An arginine stood on one of the helices of our target, right beside a tyrosine, carrying a positive charge at the end of a long, flexible side chain. That target was the YvfG protein from Sporolactobacillaceae, and its partner was a helical minibinder of 67 residues.

Here was the target: MNTDIFSVDYFKEALRIHIEKNKDAVKPIHAANSYYRSIVASVIYDTRHKKMDLILRLRNLDQAYNEIKAEIREKASSGQ

And here was the starting binder: PWIVEILIEMVKRFFGIPAEEILEDLKDFEKEANSRKFKSWEDKMRWIAKTVNEIFEKGEKIEAAQQ

Every structure, and every gain, loss or tie, was computed rather than measured. In each round, a variant was ranked against the parent sequence, meaning the best design up to that point.

Round one was Ile6→Leu, in the binder's first helix. The short version: likely better binding. The starting design had no reliable placement on the target, whereas Leu6 settled against the target's Ile55, Leu58 and Arg59. Leucine branches farther from the backbone than isoleucine, which may have suited both the helix and this largely greasy patch. The variant became the parent sequence.

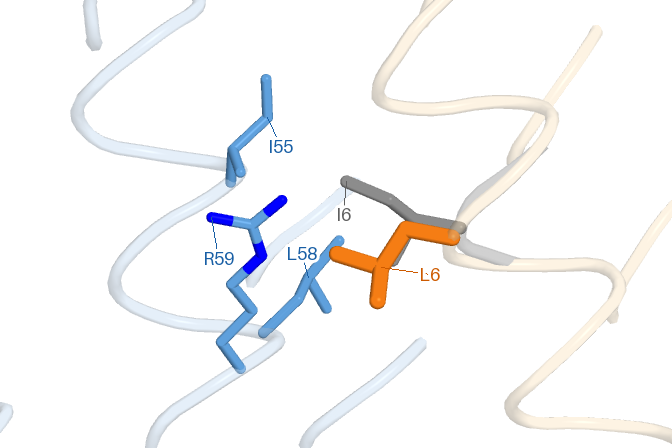
Ile6→Leu, with the old side chain in gray, the new one in orange, and target residues Ile55, Leu58 and Arg59 in blue. Each close-up shows one of several predicted models, with close polar atoms joined by dashes; the discussion ignores those that don't recur across predictions.

On the matter of Glu42→Lys, in the binder's third helix, predicted binding was essentially unaffected. Either side chain rested against Thr47 in a target loop, and that uncharged neighbor presumably cared little about the charge reversal. The parent sequence stayed as it was.

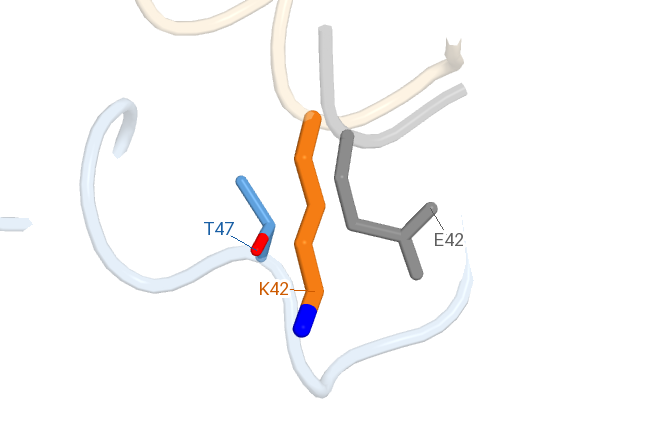
Glu42→Lys beside the target's Thr47.

Round three paired Ile3→Ala in the first helix with Trp41→Asp in the third, and the predicted affinity fell far behind the parent's. Ile3 had leaned on the target's Leu54 and Leu58, and Trp41 on its Lys51; now the binder could not be placed with confidence. Losing hydrophobic bulk was a plausible cause, though neither mutation could be blamed alone.

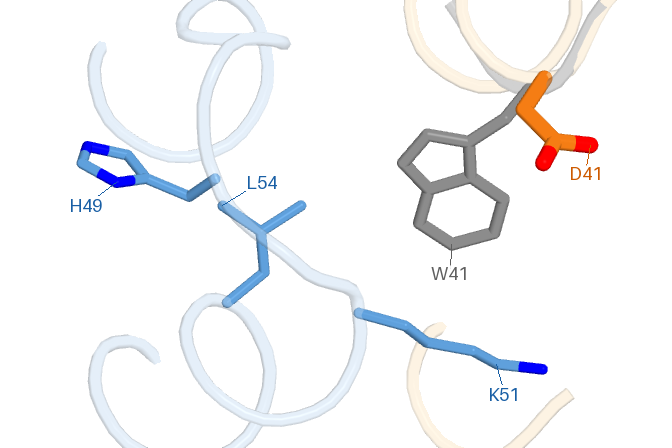
Trp41→Asp, laid onto the earlier design's pose, with target residues His49, Lys51 and Leu54.

In round four's variant, Ile3→Leu with Glu42→Lys, the binder's modelled hold on the target was stronger. Leu3 only grazed the target's Ile55 and Leu58, where isoleucine had pressed against Leu54 and Leu58, and Lys42 stayed on Thr47. Elsewhere, the target's Arg37, our opening arginine, gained a hydrogen bond from binder Asn53 and a salt bridge from Glu57. Since Glu42→Lys alone had been neutral, Leu3 was the likelier contributor, perhaps by letting the binder sit differently. Both mutations were carried forward.

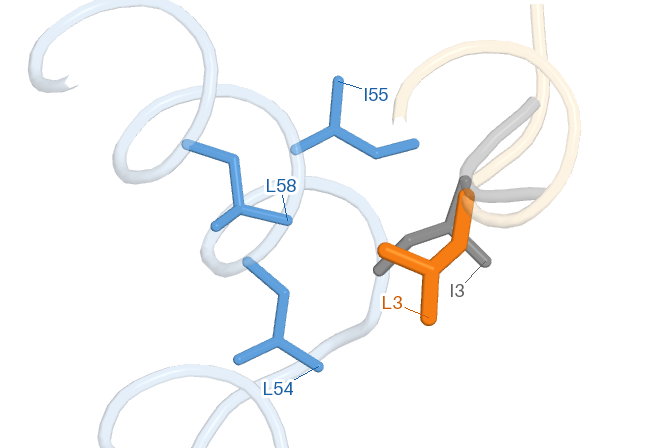
Ile3→Leu with target residues Leu54, Ile55 and Leu58.

The short version for Leu6→Met: likely much worse binding. Methionine met the same target residues as leucine, Ile55, Leu58 and Arg59, yet binder Ile48 left the target's Ile44, and Asn53 and Glu57 both let go of Arg37. The longer side chain may have nudged the whole binder out of position. Leucine stayed.

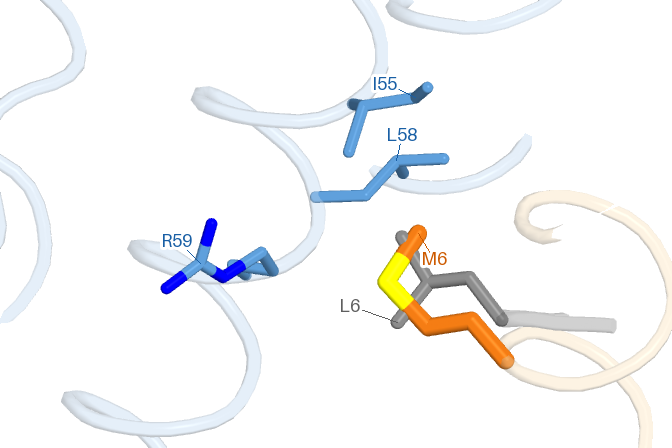
Leu6→Met among the target's Ile55, Leu58 and Arg59.

As for Leu6→Arg with Ile48→Val, predicted binding suffered badly. Leu6 had occupied the patch around the target's Leu58, and Ile48, in the third helix, had covered its Ile44; afterward, no dependable arrangement emerged. A charge placed near the target's Arg59 could have been responsible, as could the smaller valine. Neither was kept.

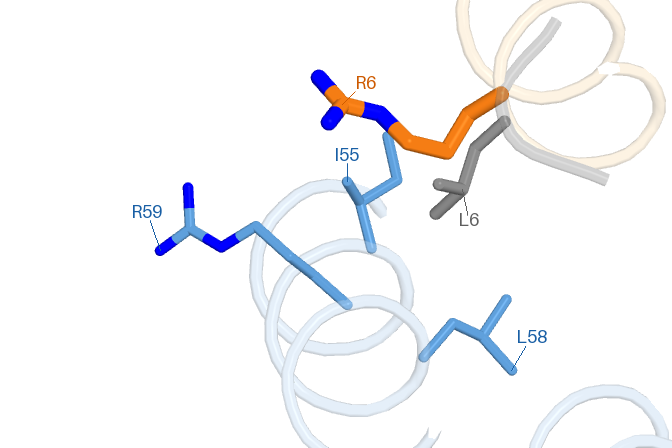
Leu6→Arg with the target's Ile55, Leu58 and Arg59.

In round seven, the computed affinity conferred by Arg13→Lys and Phe56→Trp trailed the parent's by a wide margin. Arg13, in the first helix, had formed a salt bridge with the target's Asp62 and lain against Asn66, while Phe56, in the third, had rested on Tyr36 and Arg37. The variant's position was uncertain. Charge and aromatic character were both preserved, so reach or size probably mattered at one site or both.

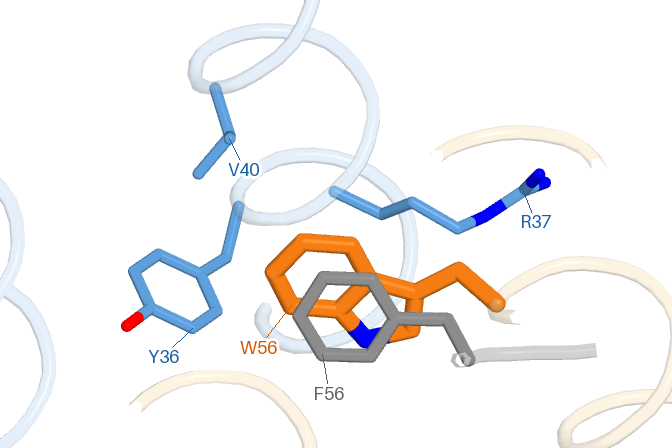
Phe56→Trp near target residues Tyr36, Arg37 and Val40.

With Asn53→His and Glu57→Gln, both in the third helix, the binder's predicted hold was weaker. The hydrogen bond and salt bridge from these positions to the target's Arg37 disappeared, and neither newcomer found a lasting partner. Glutamine has glutamate's shape without its charge, which might explain part of the loss. The parent sequence stood.

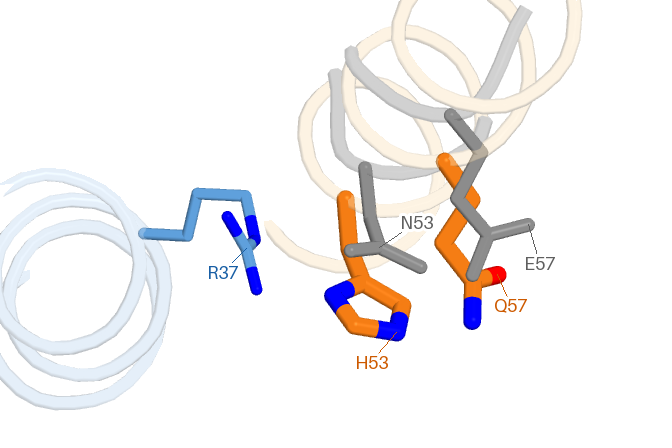
Asn53→His and Glu57→Gln beside the target's Arg37.

Round nine tried Asn53→Tyr and Glu57→His. In short: likely far worse binding. Again both links to the target's Arg37 went, with no consistent contact in their place. These rings apparently made poor substitutes for a small amide and an acid, and they were dropped.

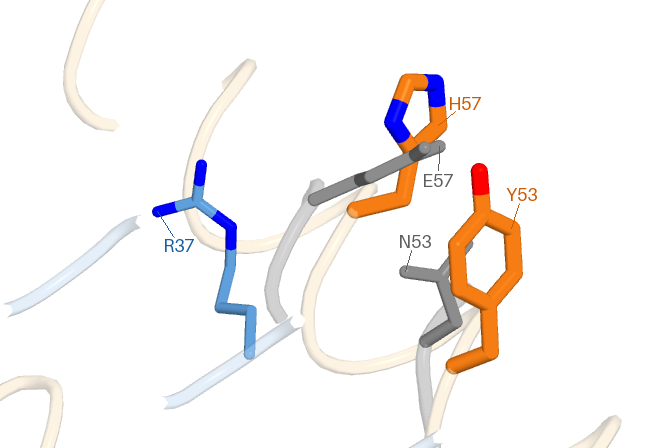
Asn53→Tyr and Glu57→His beside the target's Arg37.

When it came to Pro1→Val and Trp2→Thr, in the binder's N-terminal loop, predicted binding improved. Valine, like proline, just brushed the target's Ile55 and Arg59. Trp2 had lain against the target's Lys51, whereas Thr2 only skimmed Ile55, and farther off, binder Met45 gained a contact with Thr47. The local contacts did not explain the improvement, and the mutations were not tested separately. Both entered the parent sequence.

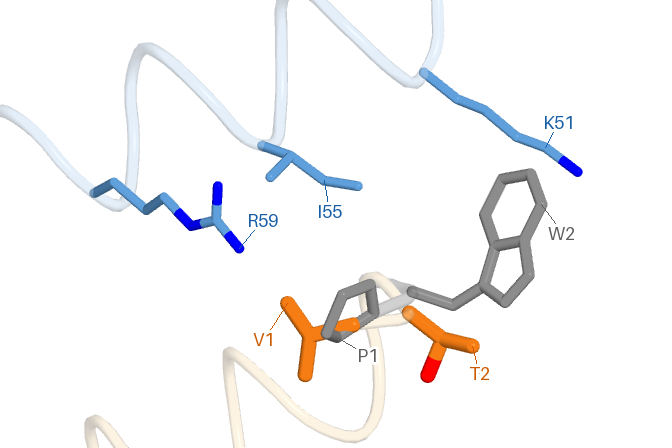
Pro1→Val and Trp2→Thr with target residues Lys51, Ile55 and Arg59.

The affinity expected from Arg13→Tyr, in round eleven, was far below the parent's. Arginine's salt bridge to the target's Asp62 and its contact with Asn66 gave way to a glancing touch on Lys69, and binder Asn53 lost its hydrogen bond to Arg37. Neutral tyrosine could not supply the charge pairing, which probably accounted for much of the drop. Arg13 remained.

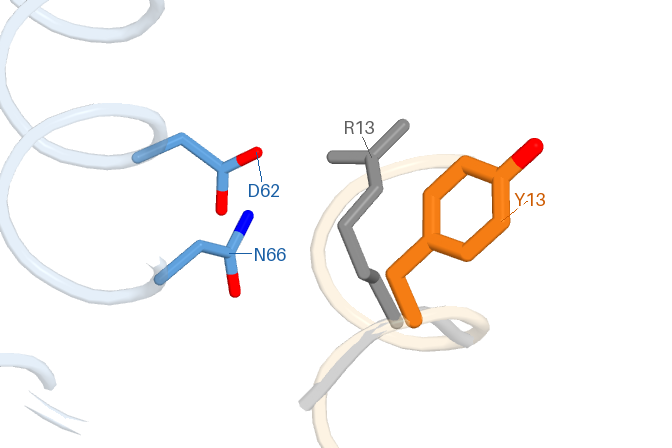
Arg13→Tyr with the target's Asp62 and Asn66.

In the Met10→Trp variant, the modelled grip on the target was much weaker. Met10 had reached from the first helix to the target's Tyr36, Leu58 and Asp62; with tryptophan, no trustworthy complex appeared. A flexible side chain presumably fitted where a rigid double ring could not, and methionine was retained.

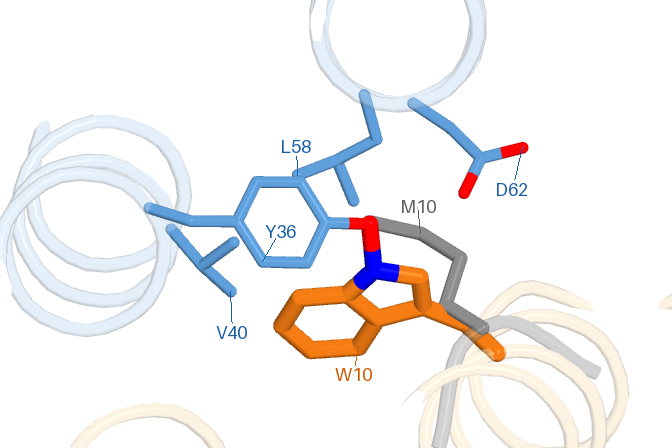
Met10→Trp among target residues Tyr36, Val40, Leu58 and Asp62.

The short version for Val1→Asp with Glu60→Ser: likely worse binding. At the N-terminus, Asp1 traded valine's light touches for a salt bridge to the target's Lys51, and Thr2 settled onto Ile55. In the third helix, however, Glu60's packing and salt bridge with the target's Arg37 shrank to a serine hydrogen bond, and Asn53 lost its own bond there. The losses around the arginine seemed to outweigh the gains, and neither mutation was kept.

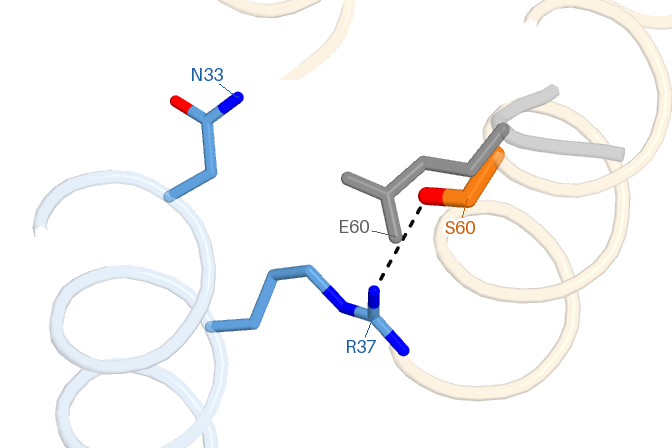
Glu60→Ser with the target's Asn33 and Arg37.

On the matter of Phe14→Trp and Lys50→Glu, computed binding suffered heavily. Phe14, in the first helix, had nestled among the target's Asn33, Tyr36, Arg37 and Tyr65, while Lys50, in the third, had scarcely reached Tyr45. The variant could not be reliably positioned and was set aside. Crowding by tryptophan was a reasonable suspicion, but the charge reversal could not be excluded.

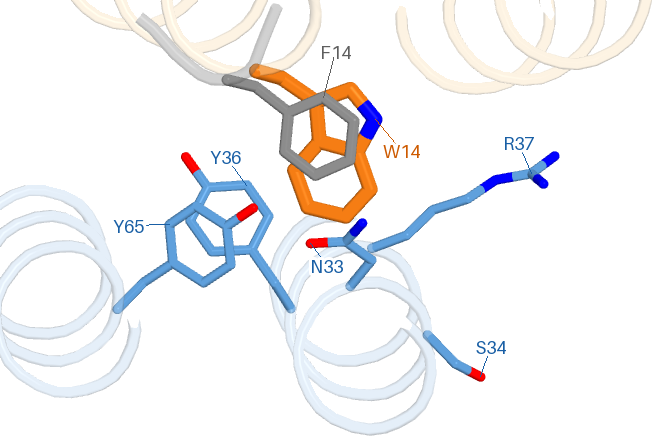
Phe14→Trp among the target's Asn33, Ser34, Tyr36, Arg37 and Tyr65.

The predicted affinity conferred by Glu57→Asp exceeded that of the parent sequence. Aspartate kept the salt bridge to the target's Arg37, while binder Glu60 stopped packing against that arginine but still paired with its charge. No added contact explained the gain; perhaps the shorter acid held the same bridge with less flexibility to give up. Asp57 was carried forward.

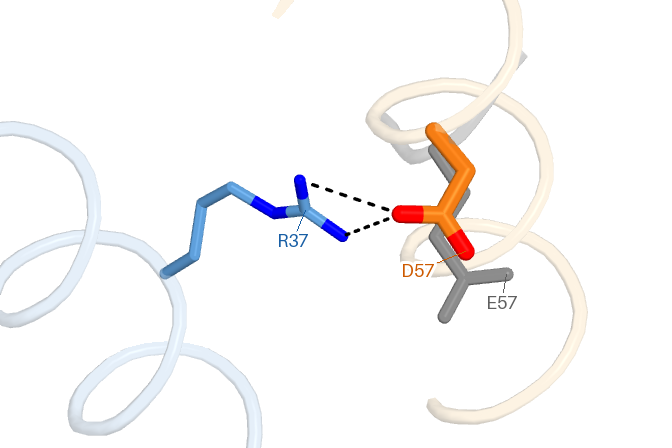
Glu57→Asp beside the target's Arg37.

In the Asp57→His variant, the binder's computed hold was far weaker. Histidine made no persistent contact in place of the salt bridge, and Asn53's hydrogen bond to the target's Arg37 vanished too. As with the earlier glutamine and histidine here, the missing negative charge was a likely cause. Aspartate stayed.

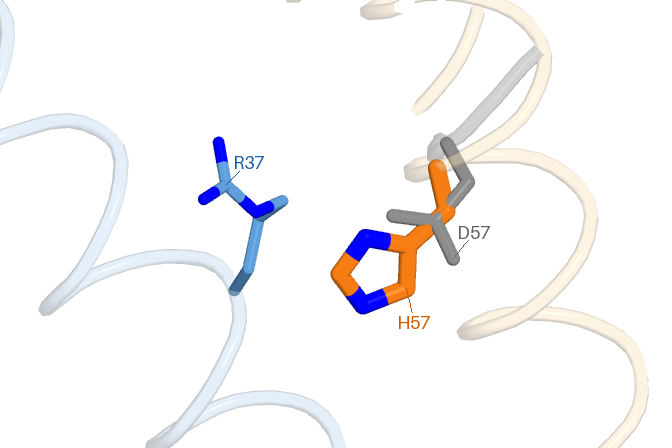
Asp57→His beside the target's Arg37.

So the best design overall came from round fifteen. It carried Pro1→Val, Trp2→Thr, Ile3→Leu, Ile6→Leu, Glu42→Lys and Glu57→Asp, ranked far above the start, and had a confidently predicted interface.

Its sequence was: VTLVELLIEMVKRFFGIPAEEILEDLKDFEKEANSRKFKSWKDKMRWIAKTVNEIFDKGEKIEAAQQ

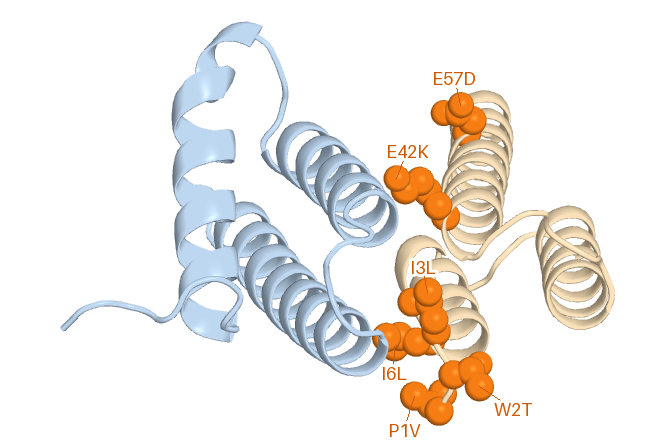
The whole final complex, with the target in pale blue, the binder in pale orange, and side chains that differ from the start as orange spheres.

What, then, did this target want from a binder? Along the first helix, the predictions favored hydrophobic side chains of the proper shape: Leu6 on the target's Ile55, Leu58 and Arg59, flexible Met10 between Tyr36 and Leu58, and Phe14 against Tyr36 and Tyr65. Alongside them, they favored Arg13 to meet the target's Asp62.

Along the third helix, binder Met45, Ile48 and Ala49 covered the target's Ile44, with Trp41 and Lys42 on Thr47 and Arg46 on Tyr45, although most of these were never varied alone. Around the target's Arg37, the predictions favored Phe56 for packing, Asn53 for a hydrogen bond, and acids at binder positions 57 and 60, with aspartate preferred at 57.

The things to avoid were longer side chains at binder position 6, tryptophan at 10 and the loss of Arg13, along with tryptophan at 14 or 56, on the weaker evidence of paired mutations. And every variant that took an acid away from the target's Arg37 was predicted to bind less well.